# Fitting a minibinder to a bacterial HEPN domain

How do you cover a protein surface that is part grease and part charge? That is the problem posed by this site on a bacterial HEPN domain-containing protein. Aromatic and aliphatic side chains, which favor shelter from water, lie beside arginines and exposed backbone groups, which need either water or a polar partner. Our starting point is a minibinder of 92 residues.

The target sequence: MIPLVELDKIARARLEDAETLFAAGRFDGATYVCGYAVEVALKARICRTLNWPEFPSTGVEFQAYRSFQTHELDVLLRLSGQEPRVKENHFTLWNAVANWKAESRYNVIGTAQPGNSGAMIQATEALLAVL

The starting binder: MKLSRKVDKLGATEFKIEDDDDDDDDEKFVFVFKIENGVLVIYYDPSKDEQEFEVYDISNEKELEKLYNKIKKFSGSEEVADEIIDFIKSLQ

Co-folded model of the target and the binder:
């Protein structure tokens, strides 16, 4: 179980990690880590929506709720109850991050372009303010 | 059909649906989470290793009808759907 206050801190830390990697020209790593900032922020929103003080972190802790055990940002957004608001009010921000997958850790080096990486990071910063 | 319910550790109301004439292997679950403007409902069929979820605005009659029809189709029982819908309406 991961406390809500720690999820908020982790989301910020992953965004700051992405910014640091971007400044160093490490765009593949920046994009990969930036997606986890969004994922963790969505898990924090799920906790707020469901009045959970903590989010499950192990298979046993999830019990029968396997739908929550995912890296898919669209699934987490739906589980957060915020999909209509985010897609209606922040559609451009969401589109900048929506294609991220955890499998991007296996992308060929150089796949992440600087412009796309920078746009994703800027969108993530804005999303963390409104999730 | 036999329907039992409990509130679980994560705050969901768990509805366990069993066929009176079958082994426990055919049981199904509906999990209901109350959220700010409705419910998050999880449909779990362990026999098919399938889990679906939907979010419903329970103030909207069309969404309540969609929810009722989904529970009825999932459980195969109007009585189960009636009982679960009555519970969900009591959350308002």
């Amino acid at each position: 179980m991961i406390p809500l206050v720690e999820l908020d801190k982790i989301a910020r830390a992953r965004l700051e990690d992405a910014e640091t990697l971007f400044a160093a020209g490490r765009f593949d790593g920046a994009t990969y880590v930036c997606g986890y900032a969004v994922e963790v922020a969505l898990k924090a929103r799920i906790c707020r929506t469901l009045n959970w003080p903590e989010f499950p972190s192990t298979g046993v802790e999830f019990q029968a709720y396997r739908s929550f055990q995912t890296h898919e940002l669209d699934v987490l957004l739906r589980l957060s109850g915020q999909e209509p608001r985010v897609k209606e009010n922040h559609f451009t921000l969401w589109n900048a991050v929506a294609n991220w997958k955890a499998e991007s850790r296996y992308n060929v080096i150089g796949t992440a372009q600087p412009g796309n990486s920078g746009a994703m990071i800027q969108a993530t910063e804005a999303l963390l303010a409104v999730l | 059909m036999k329907l039992s319910r409990k509130v679980d550790k994560l705050g969901a109301t768990e509805f366990k649906i069993e066929d009176d004439d079958d082994d426990d292997d055919d049981e199904k679950f509906v999990f209901v989470f109350k959220i700010e403007n409705g419910v998050l409902v999880i449909y779990y069929d362990p026999s098919k290793d399938e889990q679906e979820f939907e979010v419903y605005d329970i103030s909207n009659e069309k969404e309540l009808e969609k929810l009722y029809n989904k529970i009825k189709k999932f459980s195969g029982s109007e009585e189960v759907a009636d009982e679960i819908i009555d519970f969900i309406k009591s959350l308002q």

The structures and binding effects we discuss all come from computation, and none has been measured.

The site includes target L50, F68, V75, R78 and L79 in helices, and W52, A64 and Y65 in loops. The binder meets it with several β-strands and a loop. We compare each candidate with the working design, the best one so far, beginning with the starting binder.

## F53Y

Binder F53, on the fifth strand, rests against target S67, V75, R78 and L79, and its backbone hydrogen-bonds to R78. The F53Y variant's engagement with the target likely fades sharply. No reliable pose emerges, so we cannot inspect the new contacts. One possibility is that the added hydroxyl has neither room nor a partner in this largely nonpolar spot.

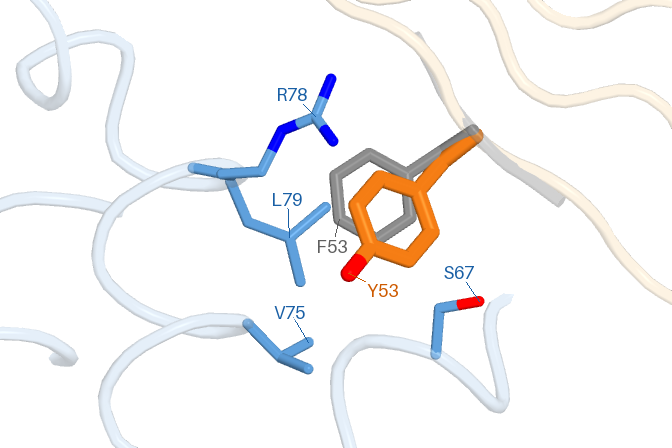
F53Y beside target S67, V75, R78 and L79, with the old side chain gray, the new one orange and target residues blue. Throughout, dashed lines are the polar contacts of just the one model drawn; the text counts only contacts that most of the models share.

## L10G

In a binder loop, L10 touches target W52 and Y65 and makes a backbone hydrogen bond to W52. Carrying L10G, the binder is predicted to be essentially unchanged in binding. Glycine keeps the hydrogen bond but gives up the packing, and binder D8, A12 and F31 stop packing against Y65. Apparently the leucine side chain contributes little.

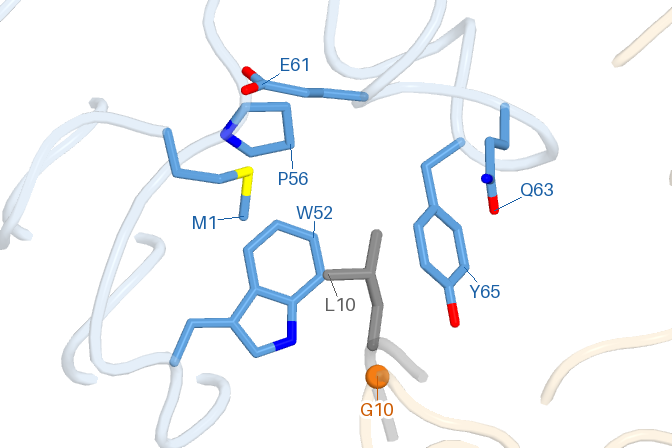
L10G with target W52, P56, Q63 and Y65.

## I42L

Binder I42, on the fourth strand, lies against target Y65 and F68. In terms of predicted binding, I42L is an improvement over the working design. Leucine touches the same rings, and binder L40 now reaches target L50. Moving the branch point away from the backbone may let the hydrophobic surfaces settle together better. We carry I42L forward.

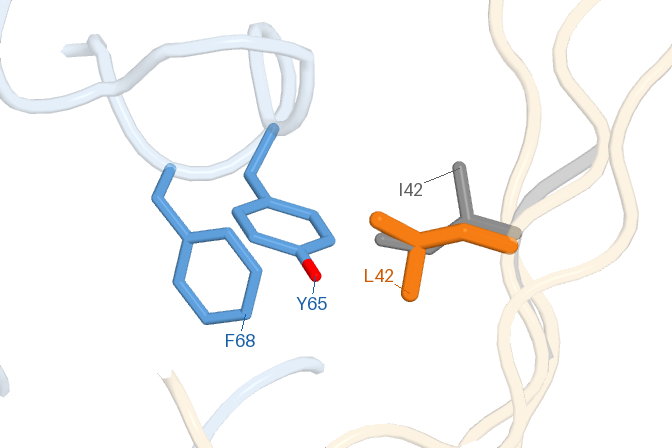
I42L with target Y65 and F68.

## K9R

The binder's loop residue K9 only grazes target Q63. Modeled here is K9R, and it appears to leave binding unaffected. Arginine makes the same glancing contact, so we have probably just exchanged one solvated positive charge for another. We keep lysine.

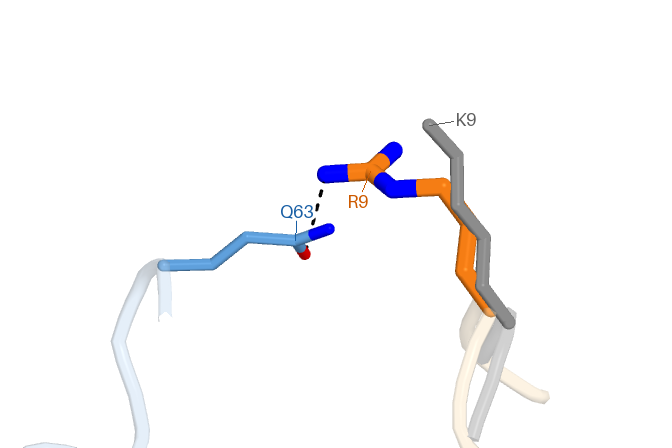
K9R near target Q63.

## E54L

Binder E54, on the fifth strand, forms a salt bridge with target R78. The E54L variant's engagement with the target likely weakens. Leucine hardly reaches the arginine and cannot pair with its charge, which plausibly accounts for the loss.

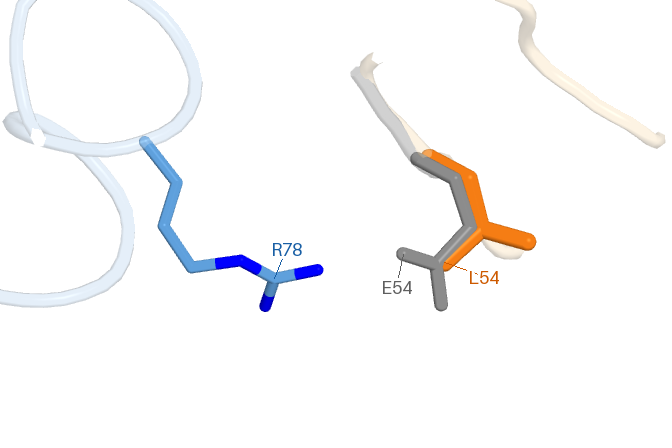
E54L near target R78.

## L10F

We return to binder L10, with its packing against target W52 and Y65 and its backbone bond to W52. Carrying L10F, the binder is predicted to be greatly improved in binding. Phenylalanine preserves those contacts and extends to target P56 and Q63, although binder L42 loses touch with Y65. A broad ring seems to fill space that leucine leaves open, so a side chain that is dispensable can still mark an opportunity. L10F joins the working design.

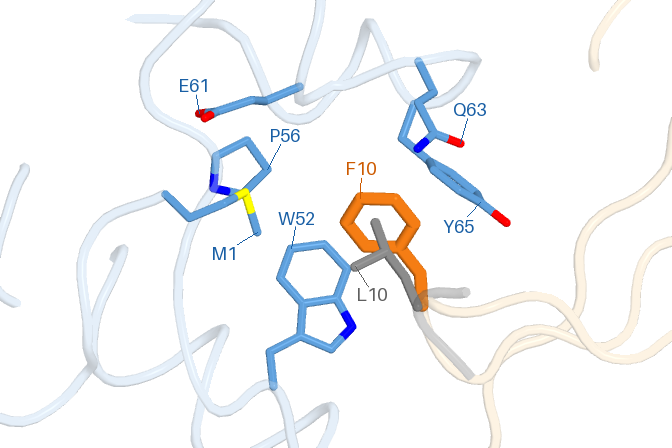
L10F with target W52, P56, Q63 and Y65.

## F53W

Binder F53 sits among target S67, V75, R78 and L79, with its backbone bonded to R78. In terms of predicted binding, F53W is a step backward. Tryptophan reaches target F68 but loses S67 and the backbone bond. Elsewhere some contacts form, while binder F10, L40 and Y44 lose target P56, L50 and A64, respectively. The larger ring probably shifts the whole binder, and, as with tyrosine, enlarging phenylalanine does not pay.

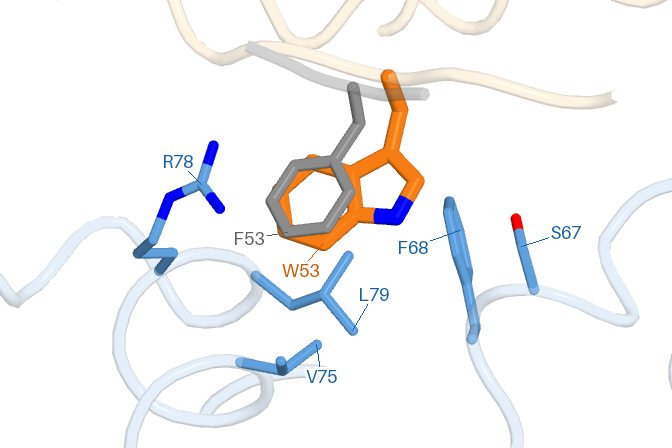
F53W with target S67, F68, V75, R78 and L79.

## F10Y, A12G and E54P

Binder F10 contacts target W52, P56, Q63 and Y65. A12, on the binder's second strand, brushes Y65, and binder E54 has no stable partner in the current model. Modeled together, F10Y, A12G and E54P appear to impair binding severely. The candidate yields no trustworthy pose. Glycine and proline both tend to destabilize strands, but we cannot assign the damage to any one substitution.

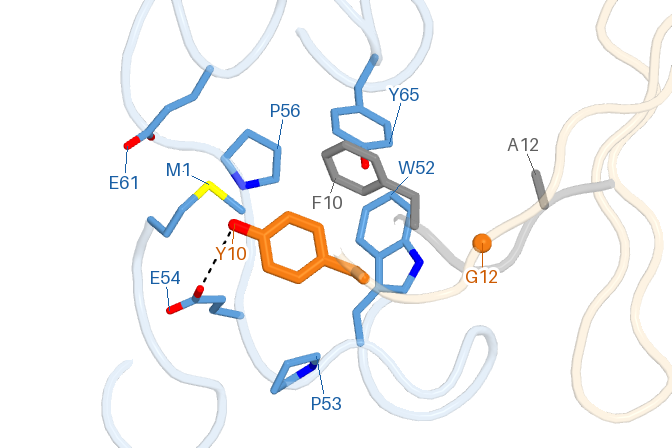
F10Y and A12G with target W52, P56, E61 and Y65.

## L42E

Binder L42 now packs against target F68. The L42E variant's engagement with the target likely falls steeply. Glutamate touches target Y65 and hydrogen-bonds to S67, but the F68 contact goes. Binder Q51 also loses its bonds to S67, and binder L40 parts from target L50. A new hydrogen bond is probably poor compensation for putting a charge in a hydrophobic patch.

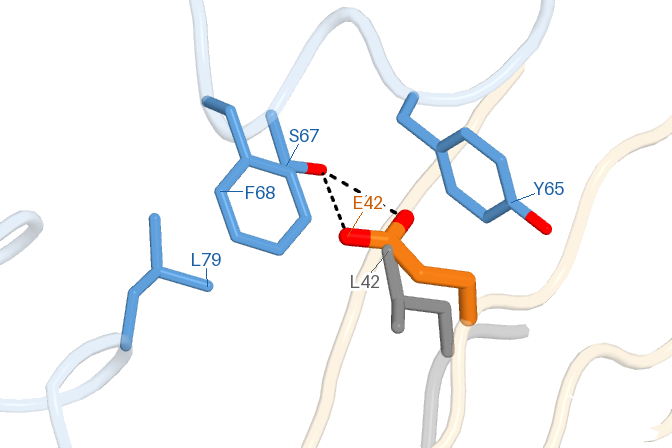
L42E with target Y65, S67, F68 and L79.

## D25E

D25 lies in an acidic binder loop and has no consistent contact with the target. Carrying D25E, the binder is predicted to bind much as before. Glutamate finds no partner either, as we might expect for a small change away from the interface. The working design stays as it is.

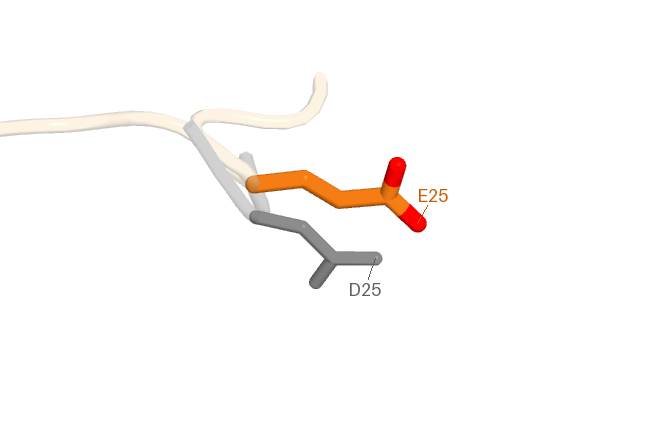
D25E, with no target residue close enough to draw.

## Q51E

On the fifth strand, binder Q51 hydrogen-bonds to the backbone of target A64, R66 and S67, and to the S67 side chain. In terms of predicted binding, Q51E is neither a gain nor a loss. Glutamate retains the bonds to R66 and S67, drops the one to A64 and packs against target Y65. Its similar shape seems to preserve enough of the arrangement. We keep glutamine.

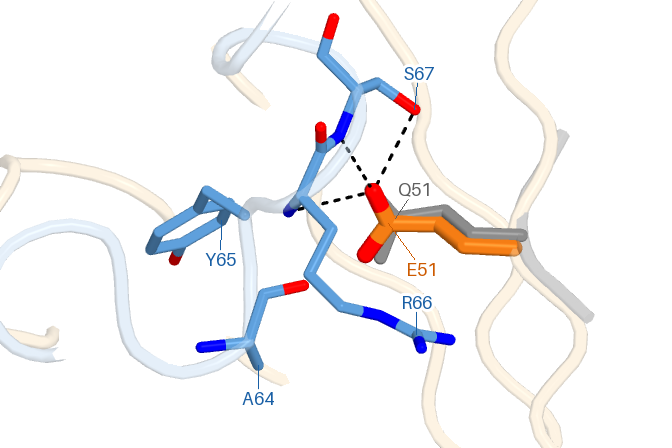
Q51E with target A64, Y65, R66 and S67.

## F10Y

Binder F10 lies against target W52, P56, Q63 and Y65, with a backbone bond to W52. This time F10Y is modeled alone, and it appears to impair binding. Tyrosine keeps W52 and Y65 and adds a hydrogen bond to the backbone of target E61, but loses P56 and Q63. Satisfying the hydroxyl may pull the ring out of its best position. The loss is milder than with A12G and E54P included, suggesting that one or both add harm.

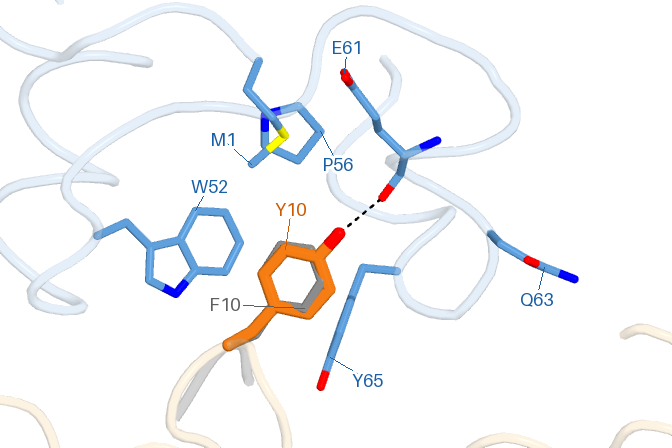
F10Y with target W52, P56, E61, Q63 and Y65.

## D25E, Q51V and E54D

Binder Q51 holds its hydrogen bonds to target A64, R66 and S67, while binder D25 and E54 lack lasting contacts. With D25E, Q51V and E54D together, engagement with the target likely intensifies.

V51 replaces the hydrogen bonds with packing against target A64 and R66, D54 forms a salt bridge with target R78, and E25 remains unengaged. Binder K9 and F10 gain target F62, and L42 regains target Y65, while F53 loses its backbone bond to R78. Since D25E is neutral alone, the gain probably comes from position 51, position 54 or both. All three substitutions enter the working design.

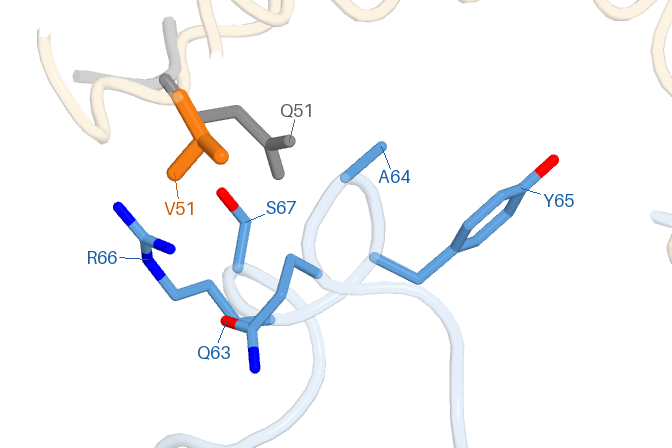
Q51V with target Q63, A64, Y65, R66 and S67.

## D49E, F53V and D54L

Along the binder's fifth strand, D49 makes a salt bridge and a backbone hydrogen bond with target R66, F53 covers target S67, V75, R78 and L79, and D54 pairs with R78. Carrying D49E, F53V and D54L, the binder is predicted to be badly impaired in binding. E49 only skims R66, V53 retains just L79, and L54 has no regular contact. Binder L42 also loses target F68. Both salt bridges and much of the packing vanish together, so we cannot apportion the cost.

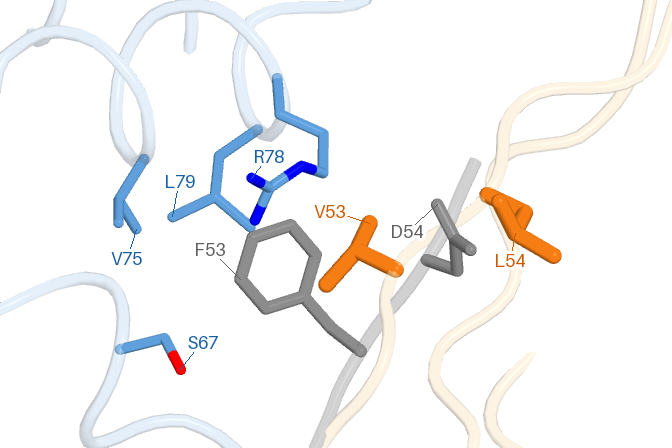
F53V and D54L with target S67, V75, R78 and L79.

## V51L

Binder V51 nestles against target A64 and R66. In terms of predicted binding, V51L is a large step backward. Leucine touches the same residues, but binder L42 loses target F68 and binder V55 loses target R78. Its bulkier nonpolar end may hold the strand away from the target, with the cost showing up elsewhere.

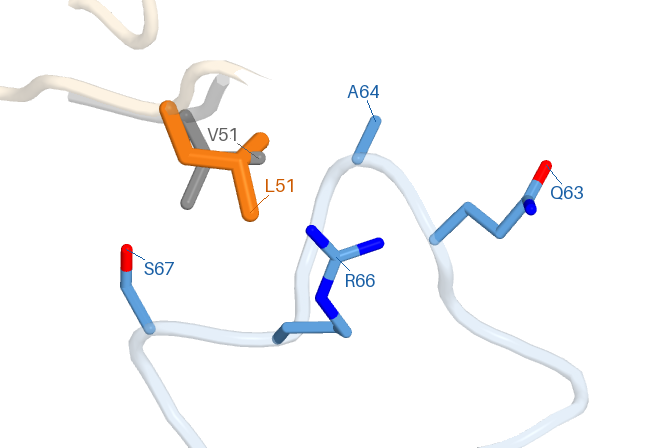
V51L with target Q63, A64, R66 and S67.

## D49N, E50K and D54E

Binder D49 and D54 pair with target R66 and R78, respectively, and binder E50 lightly touches R66. Modeled as a set, D49N, E50K and D54E appear to leave binding about where it is. N49 keeps the backbone bond and trades the salt bridge for a hydrogen bond, K50 stays peripheral, and E54 still pairs with R78, though binder V55 loses that arginine. Both arginines retain polar partners, which may suffice, although opposing effects could also cancel. We adopt none of these.

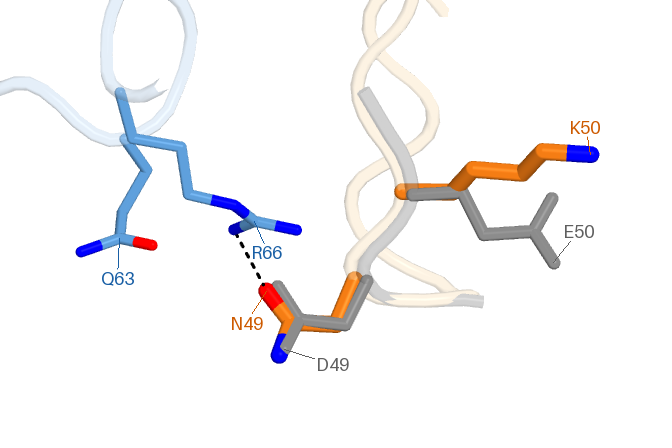
D49N and E50K with target Q63 and R66.

## F29Y

F29, on the binder's third strand, makes no sustained contact with the target. The F29Y variant's engagement with the target likely remains steady. Tyrosine also stays clear of the interface, so its hydroxyl presumably has nothing there to disturb. We keep phenylalanine.

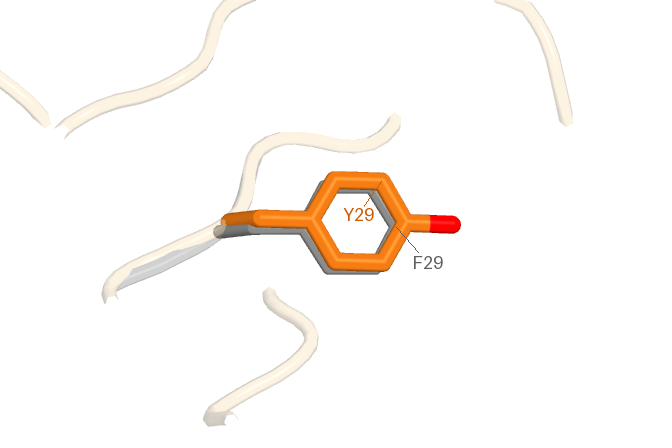
F29Y, with no target residue near enough to show.

## V51F

Again we start from binder V51 against target A64 and R66. Carrying V51F, the binder is predicted to be strongly impaired in binding. The ring still contacts both residues, but binder K9 and F10 lose target F62, and binder Y44 loses target Q63. As with leucine, crowding is a plausible cause. Glutamine and glutamate are longer than valine too, but they are flexible and can hydrogen-bond to the target's backbone.

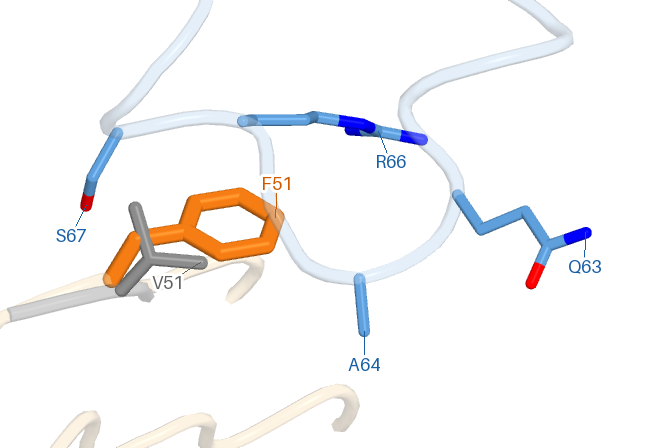
V51F with target Q63, A64, R66 and S67.

## What this target asks of a binder

The best design overall carries L10F, D25E, I42L, Q51V and E54D. Its interface is modeled with confidence, and it is predicted to bind far better than the starting binder.

Its sequence: MKLSRKVDKFGATEFKIEDDDDDDEDEKFVFVFKIENGVLVLYYDPSKDEVEFDVYDISNEKELEKLYNKIKKFSGSEEVADEIIDFIKSLQ

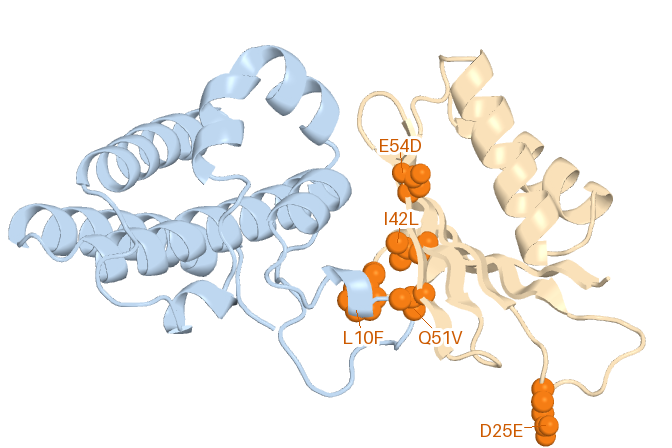
The final complex, with the target pale blue, the binder pale orange and side chains that differ from the start as orange spheres.

The predictions favor a closely fitted hydrophobic center. At binder position 10, they favor phenylalanine against target W52, P56, F62 and Y65. At position 42, leucine suits target Y65 and F68, and at position 53, phenylalanine suits target V75, R78 and L79. Binder F31, F33, I35, L40 and Y44 supply further packing, and D8 hydrogen-bonds to target Y65, though none of these is varied here.

Along the fifth strand, the models favor compact valine at position 51, with the caveat that it arrives alongside other substitutions. They also favor polar partners for the target's arginines: aspartate, or perhaps asparagine, at position 49 for R66, and an acidic residue at position 54 for R78.

They disfavor tyrosine at binder positions 10 and 53, tryptophan at 53, a negative charge at 42, leucine or phenylalanine at 51, and leucine at 54. Conservative substitutions at positions 9, 25 and 29 make little predicted difference. On this surface, an extra hydrogen bond or a larger side chain appears worthwhile only if the surrounding fit survives.